# Nanobody mutations against a TonB C-terminal domain-containing protein

The starting design is a 113-residue nanobody (VHH) with no reliably modelled position on its target, a TonB C-terminal domain-containing protein from Acidobacteriota. All structures and binding effects here are computed rather than measured, and they may be mistaken.

Target sequence, possibly one domain of the protein: MRSGVLYLAFILALSFHLAHAQNTTVSSSSERKVSSRVAPVYPELARKMHIHGVVKVEATVRPNGSVKSSRVLGGSPVLVEAAQDAVSKWKFEQAQSETTEIVQVGFEGSQ

Starting nanobody: QVQLQESGGGLVQAGGSLRLSCAASGNTFSVRFIGWYRQAPGKEREFVAAIQRSGNLYYADSVKGRFTISRDNAKNTVYLQMNSLKPEDTAVYYCASLRNAYWGQGTQVTVSS

A model of the two together, with the target as the first chain:
């Protein structure tokens, strides 16, 4: 009877720790600092149409701080490629492993 | 310079389908990000859909689930498949290079009830 209870508690505790660790792991990649920024080029169409706003970009960053790839999480379609082009030239602080970083790229009106 | 030529517009009954084509010529930089806008009489041009050379897709909420944008990079052509058409989709449809503000001449789409 005690052996069966011990196995159940071990399994439940292991499952809880694994789930907890997975949640913690997901949250740990968001705090890597940017060491060098490149400003985006305001797209001509966006300027002519007076489109402004913020593009949210998810960057995959190599251990050495260079950007490996990116995808857009949100923003005006006319701005998204300019934001990705800029982020592709950013540098982040070095880390021990590849990380995923969420950054925002702003486009103010050019009136 | 970039030149954009739309085709495939016409008259269709509500619930029908049309496929628009946008043939692009020019440097590869300018054809990386091509989209569709539309303009109904008395209204401003509004965004419909766009596609990056990488395959990333963007849609206006009003057309999601009904329109599909695609591209054939070998032909430098972008397609807009328009299904479940509504009278509200009636407009002149323009192809555009989103990077540098080149526009095609437009193609008329008319959806009758």
């Amino acid at each position: 009877m005690r052996s069966g209870v011990l196995y159940l508690a071990f399994i439940l505790a292991l499952s809880f720790h694994l789930a907890h660790a997975q949640n913690t792991t997901v949250s740990s990649s968001s705090e890597r600092k940017v060491s060098s920024r490149v400003a985006p080029v305001y797209p001509e169409l966006a300027r002519k149409m007076h489109i402004h706003g913020v593009v949210k970009v998810e960057a995959t960053v190599r251990p050495n701080g260079s950007v490996k790839s990116s995808r857009v999480l949100g923003g005006s379609p006319v701005l998204v490629e300019a934001a990705q082009d800029a982020v592709s030239k950013w540098k982040f602080e070095q880390a021990q492993s590849e990380t995923t970083e969420i950054v925002q790229v702003g486009f103010e009106g050019s009136q | 310079q970039v030149q954009l030529q739309e085709s495939g517009g016409g008259l269709v009954q509500a619930g029908g389908s049309l496929r628009l084509s946008c043939a692009a010529s020019g440097n590869t930089f300018s054809v990386r990000f091509i989209g569709w806008y539309r303009q109904a009489p008395g209204k401003e041009r509004e965004f419909v859909a766009a596609i990056q050379r990488s395959g990333n897709l963007y849609y206006a909420d009003s057309v999601k689930g009904r329109f599909t944008i695609s591209r054939d990079n070998a032909k430098n052509t972008v397609y807009l498949q328009m299904n479940s058409l509504k009278p509200e989709d009636t407009a002149v449809y323009y192809c555009a290079s989103l990077r540098n503000a080149y526009w095609g001449q437009g193609t008329q789409v008319t959806v009758s009830s």

Numbering runs sequentially along each chain and follows no antibody scheme. Each candidate is built on and compared with the reference, the best design up to that point. Mutations are always in the binder.

## F33->R

The binder bearing F33->R in CDR1 is predicted to stick to the target worse than the reference. Neither the aromatic phenylalanine nor the long, positively charged arginine gives a dependable pose, so contacts cannot explain the decline. F33 stays.

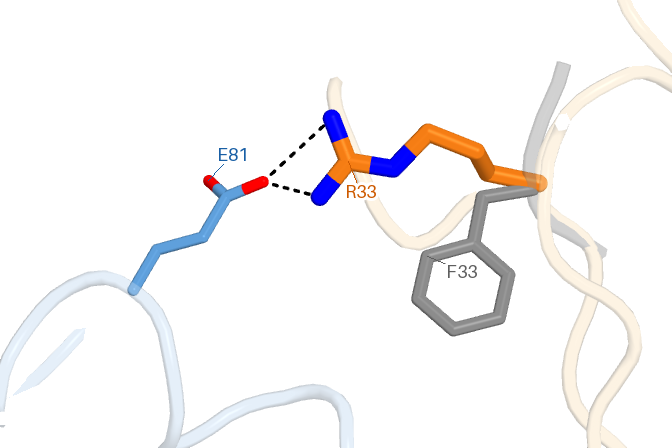
F33->R near target E81, with the old binder laid onto the new pose; the old side chain is gray, the new one orange and target residues blue. Each close-up shows one of several predicted models, with close polar atoms joined by dashes; the description keeps to bonds found in a majority of the models.

## F33->L

With F33->L, the binder's modelled hold on the target stays about the same. Leucine keeps the position hydrophobic while removing the ring, and the binder's placement remains uncertain. The starting design is still the reference.

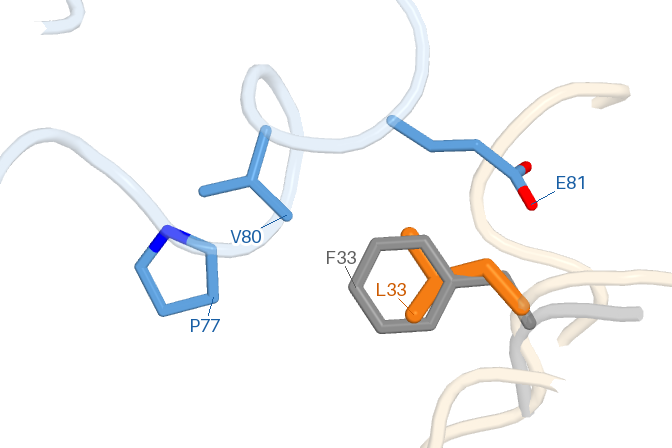
F33->L with target P77, V80 and E81.

## L98->W

Should L98->W be made in CDR3, recognition of the target is expected to deteriorate. Tryptophan offers a much broader surface than leucine, but the binder docks convincingly with neither, leaving no contacts to interpret. L98 is retained.

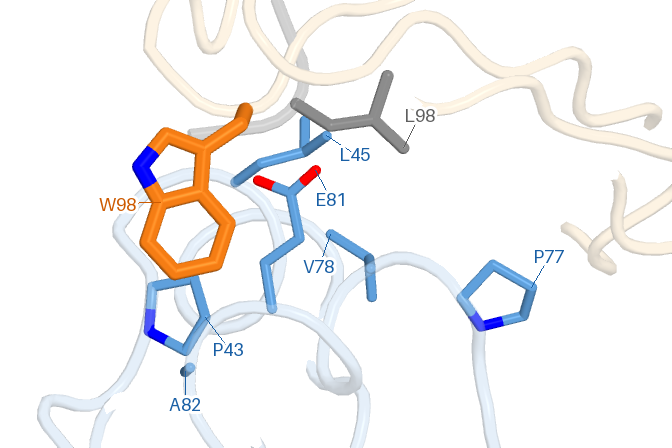
L98->W with target residues including L45, P77, V78 and E81.

## F33->S

With F33->S, binding to the target rises in the model. A defined pose emerges, in which S33 hydrogen-bonds to target E81. A short side chain with a hydroxyl plausibly suits this carboxylate, to which phenylalanine and leucine side chains cannot donate a hydrogen bond. This candidate becomes the reference.

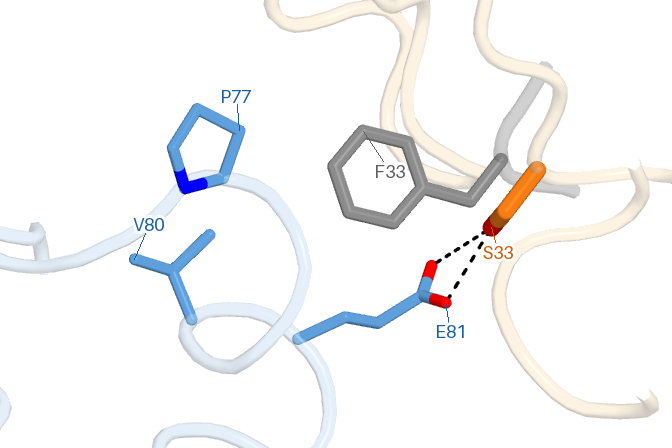
F33->S with target P77, V80 and E81.

## A101->Y

The binder bearing A101->Y in CDR3 is predicted to stick about as well as the reference. Alanine rests against target E44 and L45. Tyrosine keeps those contacts and reaches target K48, while binder R99 comes to lie against target A82. There is evidently room for a ring, but the added contact brings no clear benefit, and A101 stays.

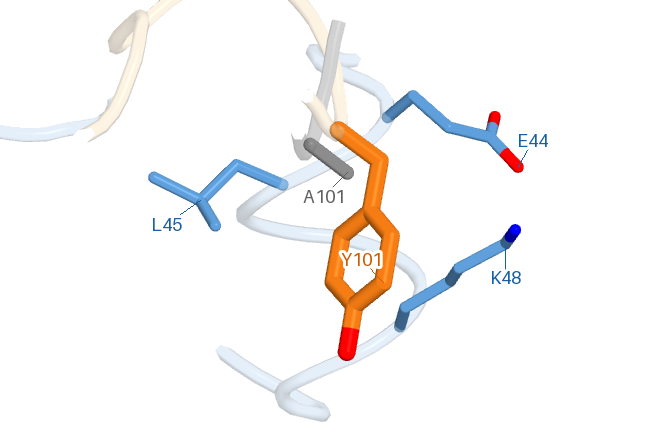
A101->Y with target E44, L45 and K48.

## A96->L

With A96->L, the binder's hold is expected to loosen sharply. A96, at the base of CDR3, nestles against target L45, and with leucine there the pose is no longer dependable. Both side chains are hydrophobic, so the likely problem is size: a methyl group may already fill the available space. A96 is kept.

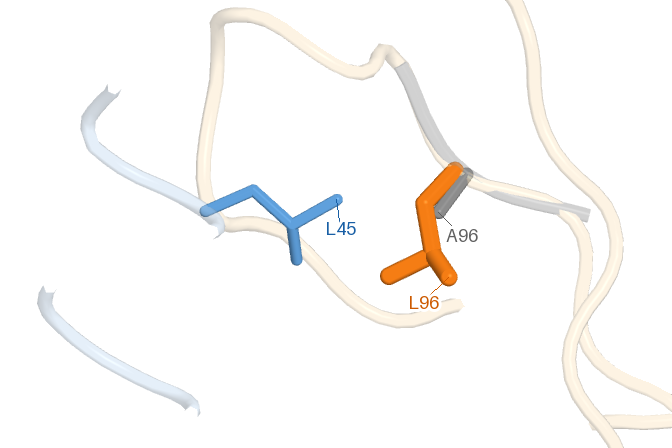
A96->L with target L45.

## S33->N

Should S33->N be made, predicted recognition deteriorates. The reference has a hydrogen bond from serine to target E81, whereas this candidate has no settled placement. Asparagine can also donate hydrogen bonds, so polarity alone seems insufficient; its larger amide may have the wrong reach or geometry. S33 stays.

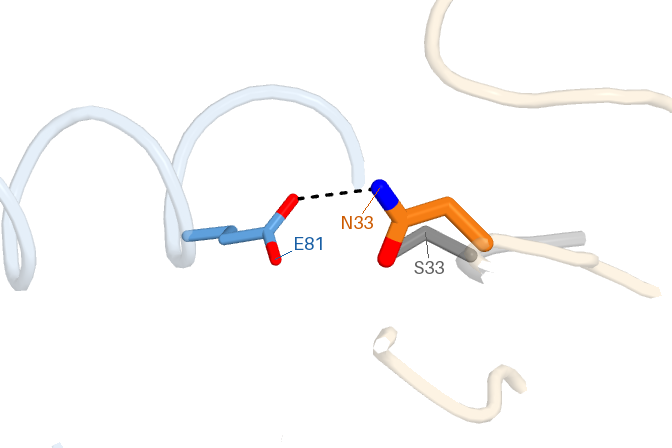
S33->N with target E81.

## S33->Y

With S33->Y, modelled binding drops steeply. Tyrosine retains a hydroxyl but carries it at the far end of a ring, and the pose built around serine's bond to target E81 becomes unreliable. The hydroxyl probably needs to sit close to the backbone. The reference is unchanged.

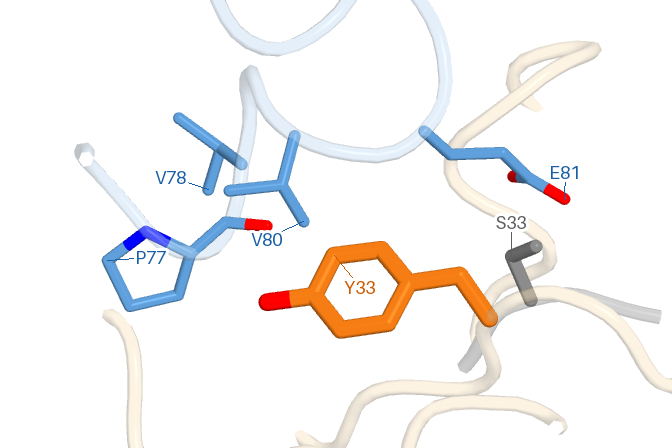
S33->Y with target P77, V78, V80 and E81.

## A101->G

The binder bearing A101->G is predicted to stick far better than the reference. Alanine's contacts with target E44 and L45 give way to a backbone hydrogen bond from G101 to target K48. Elsewhere, binder L98 gains a backbone-to-backbone hydrogen bond with target L45 and leans on target V78, while binder Q52 meets target E81.

Since bulky tyrosine is tolerated here, simple relief of crowding is an unlikely explanation. More plausibly, glycine's conformational freedom lets CDR3 present its backbone to the target helix. G101 is carried forward in the new reference.

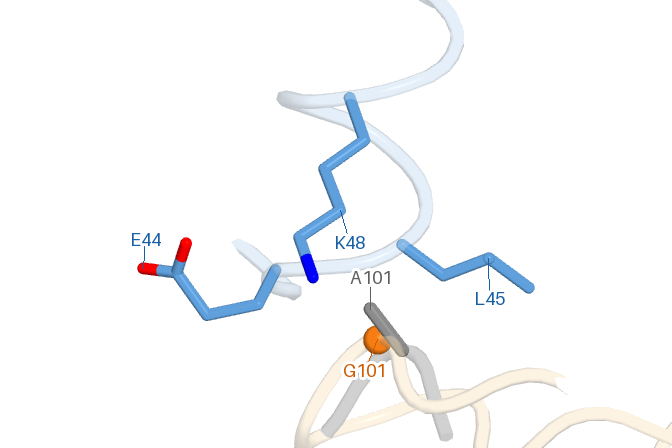
A101->G with target E44, L45 and K48.

## S54->P

With S54->P in CDR2, the computed hold loosens. Serine only grazes target E81, and proline makes no lasting contact. The more telling change is next door, where binder R53 loses its backbone hydrogen bond and close packing with target E81. Proline's constrained backbone probably reshapes the loop and displaces its neighbour. S54 is retained.

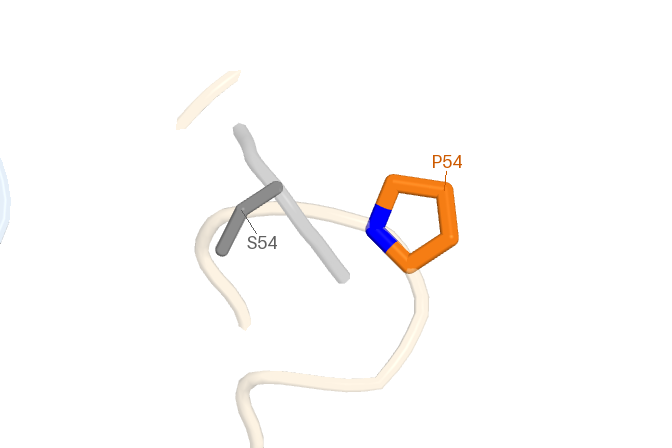
S54->P, with the old binder laid onto the new pose and no target residue close enough to draw.

## Y58->F

Should Y58->F be made in CDR2, recognition is expected to continue essentially unaltered. Both rings lie against target P77 and V80, which suggests that the tyrosine hydroxyl contributes little at this nonpolar patch. The reference keeps Y58.

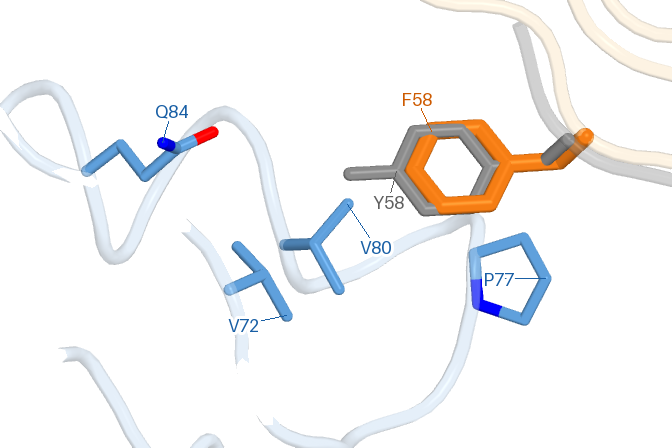
Y58->F with target V72, P77, V80 and Q84.

## A96->W

With A96->W, predicted binding falls heavily. Replacing the methyl group that meets target L45 with an indole leaves the binder without a credible pose. Together with the leucine result, this points to a tight size limit at position 96. Alanine stays.

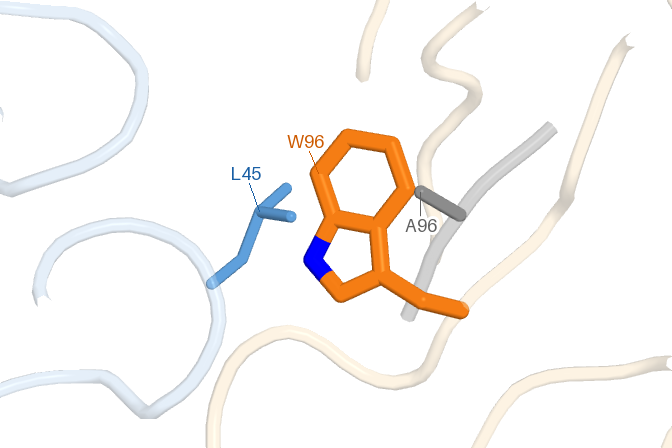
A96->W with target L45.

## N56->I

The binder bearing N56->I in CDR2 sticks about as well as the reference in the model. Asparagine only brushes target Q84, and isoleucine finds no steady partner. Such indifference to a polar-to-hydrophobic swap suggests a position at the margin of the interface. N56 remains.

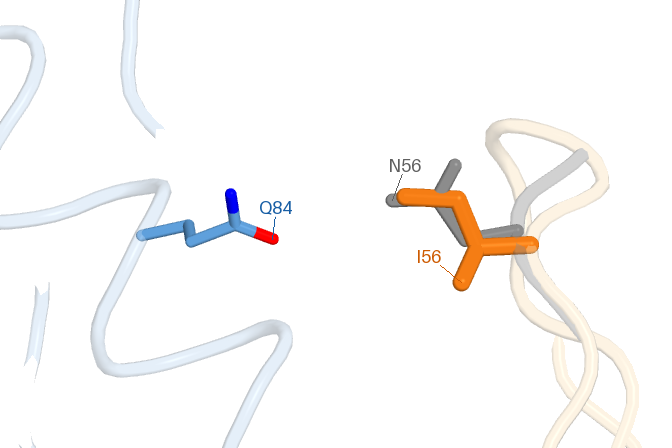
N56->I with target Q84.

## S33->A + L98->K

With S33->A + L98->K, the hold is predicted to loosen greatly, and the pose becomes uncertain. Alanine lacks the hydroxyl that bonds to target E81. Lysine puts a charge where leucine touches hydrophobic target V78 and pairs its backbone with target L45. Either change could be costly, and this candidate cannot separate them. Neither is kept.

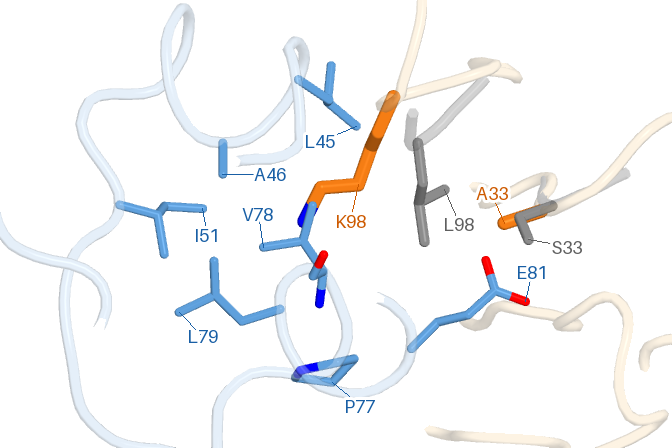
S33->A + L98->K, laid onto the earlier design's pose, with target residues including L45, P77, V78 and E81.

## S33->G

Should S33->G be made, modelled recognition deteriorates. The hydrogen bond to target E81 disappears, and glycine makes no persistent contact in its place. Smallness alone therefore seems not to account for serine's advantage; the hydroxyl probably matters too. S33 stays.

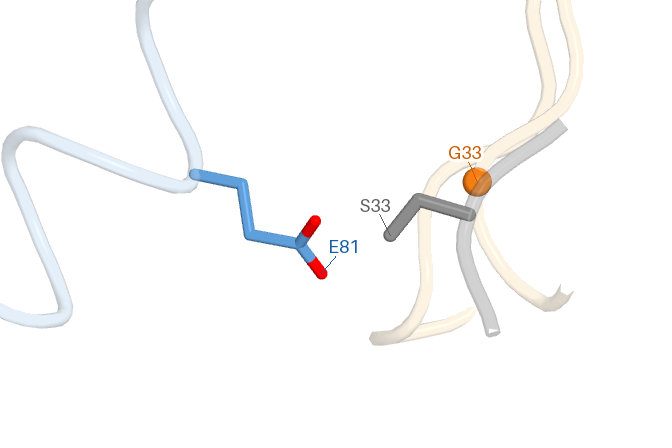
S33->G with target E81.

## R53->K + A96->S

With R53->K + A96->S, computed binding drops sharply. In CDR2, R53 forms salt bridges with target E81 and D85, and also meets E81 through packing and a backbone hydrogen bond. Lysine keeps the D85 bridge and the packing but loses both polar links to E81. Meanwhile, S96 only skims target L45, against which alanine sits snugly.

Arginine's broad guanidinium may span the acids better, and a hydroxyl may be a poor neighbour for leucine, but the share of each mutation is unknown. Both are dropped.

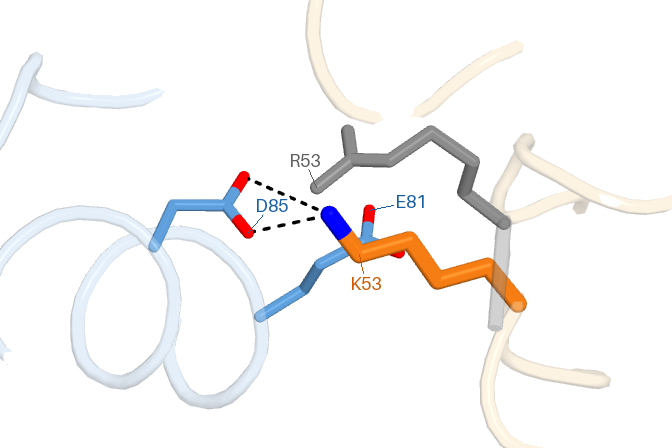
R53->K with target E81 and D85.

## L98->F + N100->S

The binder bearing L98->F + N100->S is predicted to stick better than the reference. F98 keeps the backbone bond to target L45 and the contact with target V78. It adds a backbone bond to target E44 and extends its packing to target L45 and P77. Position 100 only lightly touches target E44 and K48, before and after.

The contacts suggest that phenylalanine covers this hydrophobic patch more fully, though neither mutation is tested alone. Bulk is no guarantee, given tryptophan's result in the starting design. Both mutations enter the new reference.

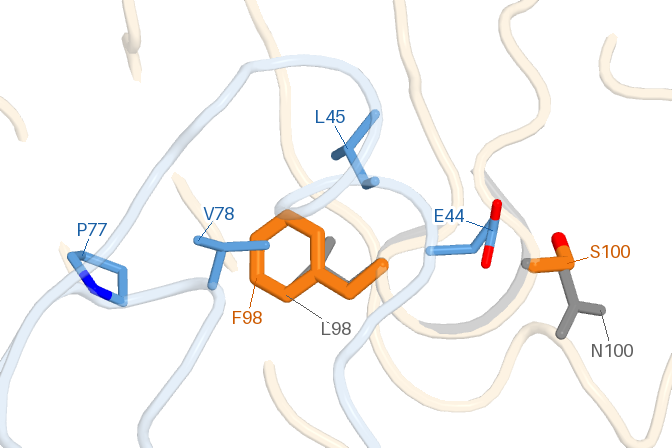
L98->F + N100->S with target E44, L45, P77 and V78.

## A96->Y + R99->K

With A96->Y + R99->K, the hold is expected to loosen severely, and no trustworthy pose remains. In the reference, A96 meets target L45, while R99 in CDR3 makes a backbone-to-backbone hydrogen bond with target E44 and a salt bridge with target D85. The other large residues at 96 suggest that tyrosine could explain the loss by itself, so little can be concluded about K99. Neither is adopted.

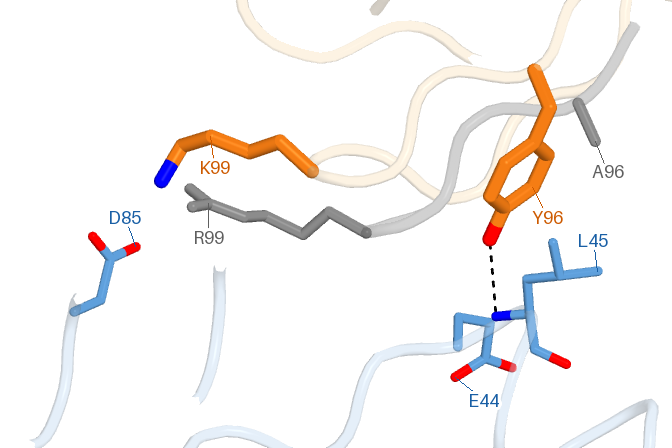
A96->Y + R99->K with target E44, L45 and D85.

## Y58->Q

Should Y58->Q be made, predicted recognition improves. Glutamine keeps the contact with target P77 but gives up target V80, which binder Q52 now touches in place of target E81. Binder R53 loses its backbone bond to target E81, and binder F98 loses its backbone bond to target E44.

A slimmer side chain may let CDR2 settle differently than either aromatic ring allows, but these mostly lost contacts do not clearly explain the gain. This candidate becomes the reference.

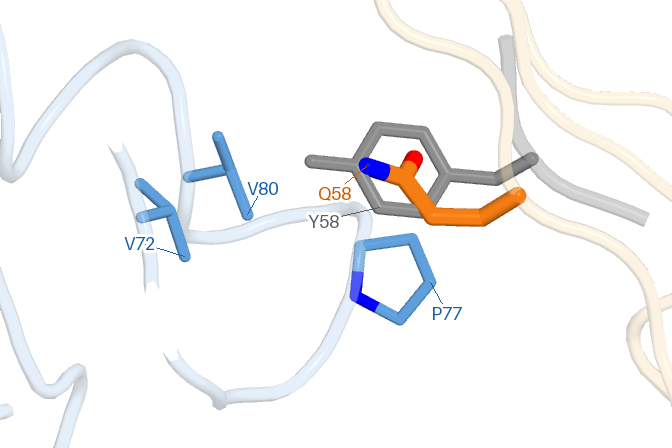
Y58->Q with target V72, P77 and V80.

## The resulting design

The best design carries F33->S + Y58->Q + L98->F + N100->S + A101->G. It is predicted to bind far better than the starting design, with a confidently modelled interface.

Final sequence: QVQLQESGGGLVQAGGSLRLSCAASGNTFSVRSIGWYRQAPGKEREFVAAIQRSGNLQYADSVKGRFTISRDNAKNTVYLQMNSLKPEDTAVYYCASFRSGYWGQGTQVTVSS

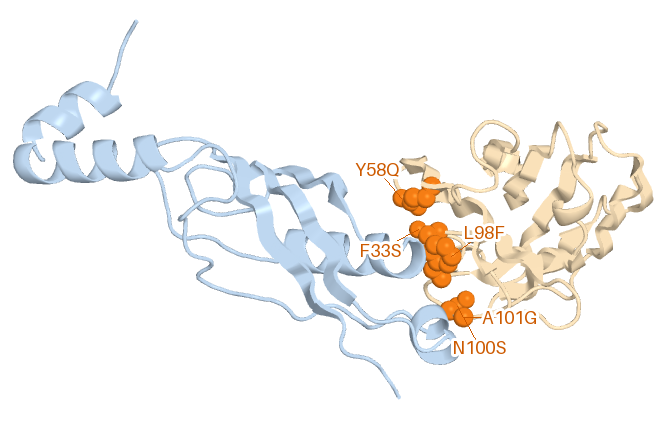
The whole final complex, with the target pale blue, the binder pale orange and side chains that differ from the start as orange spheres.

## What the target wants from a binder

The predictions favor a binder that covers the hydrophobic helical surface formed by target L45, M49, P77, V78 and V80 and makes hydrogen bonds around it. Binder F98 lies across target L45, P77 and V78, and the small, nonpolar A96 fits against target L45. The framework contributes too, although these positions are untested: binder Y37 and W103 contact target L45 and M49, and binder F47 contacts target P77.

CDR3 recognizes the target largely through its backbone. Binder F98 and R99 bond to the backbone of target L45 and E44 respectively, and G101 bonds to target K48. Glycine at 101, the largest single step forward in the predictions, is worth keeping.

At target E81, the models favor a short hydroxyl donor, binder S33, with binder R53 packed alongside. The salt bridges that R53 and R99 make in earlier references are not among the final contacts, so their importance is uncertain. Binder Q52 bonds to the backbone of target P77 and touches target V80, and glutamine is preferred to an aromatic ring at binder position 58.

The predictions argue against larger side chains at binder position 96, replacing S33, and proline at 54. Lysine at 53, 98 or 99 appears only in poorly performing double mutants, so it calls for caution without being ruled out. Binder positions 56 and 100 make little contact and look the most open to variation.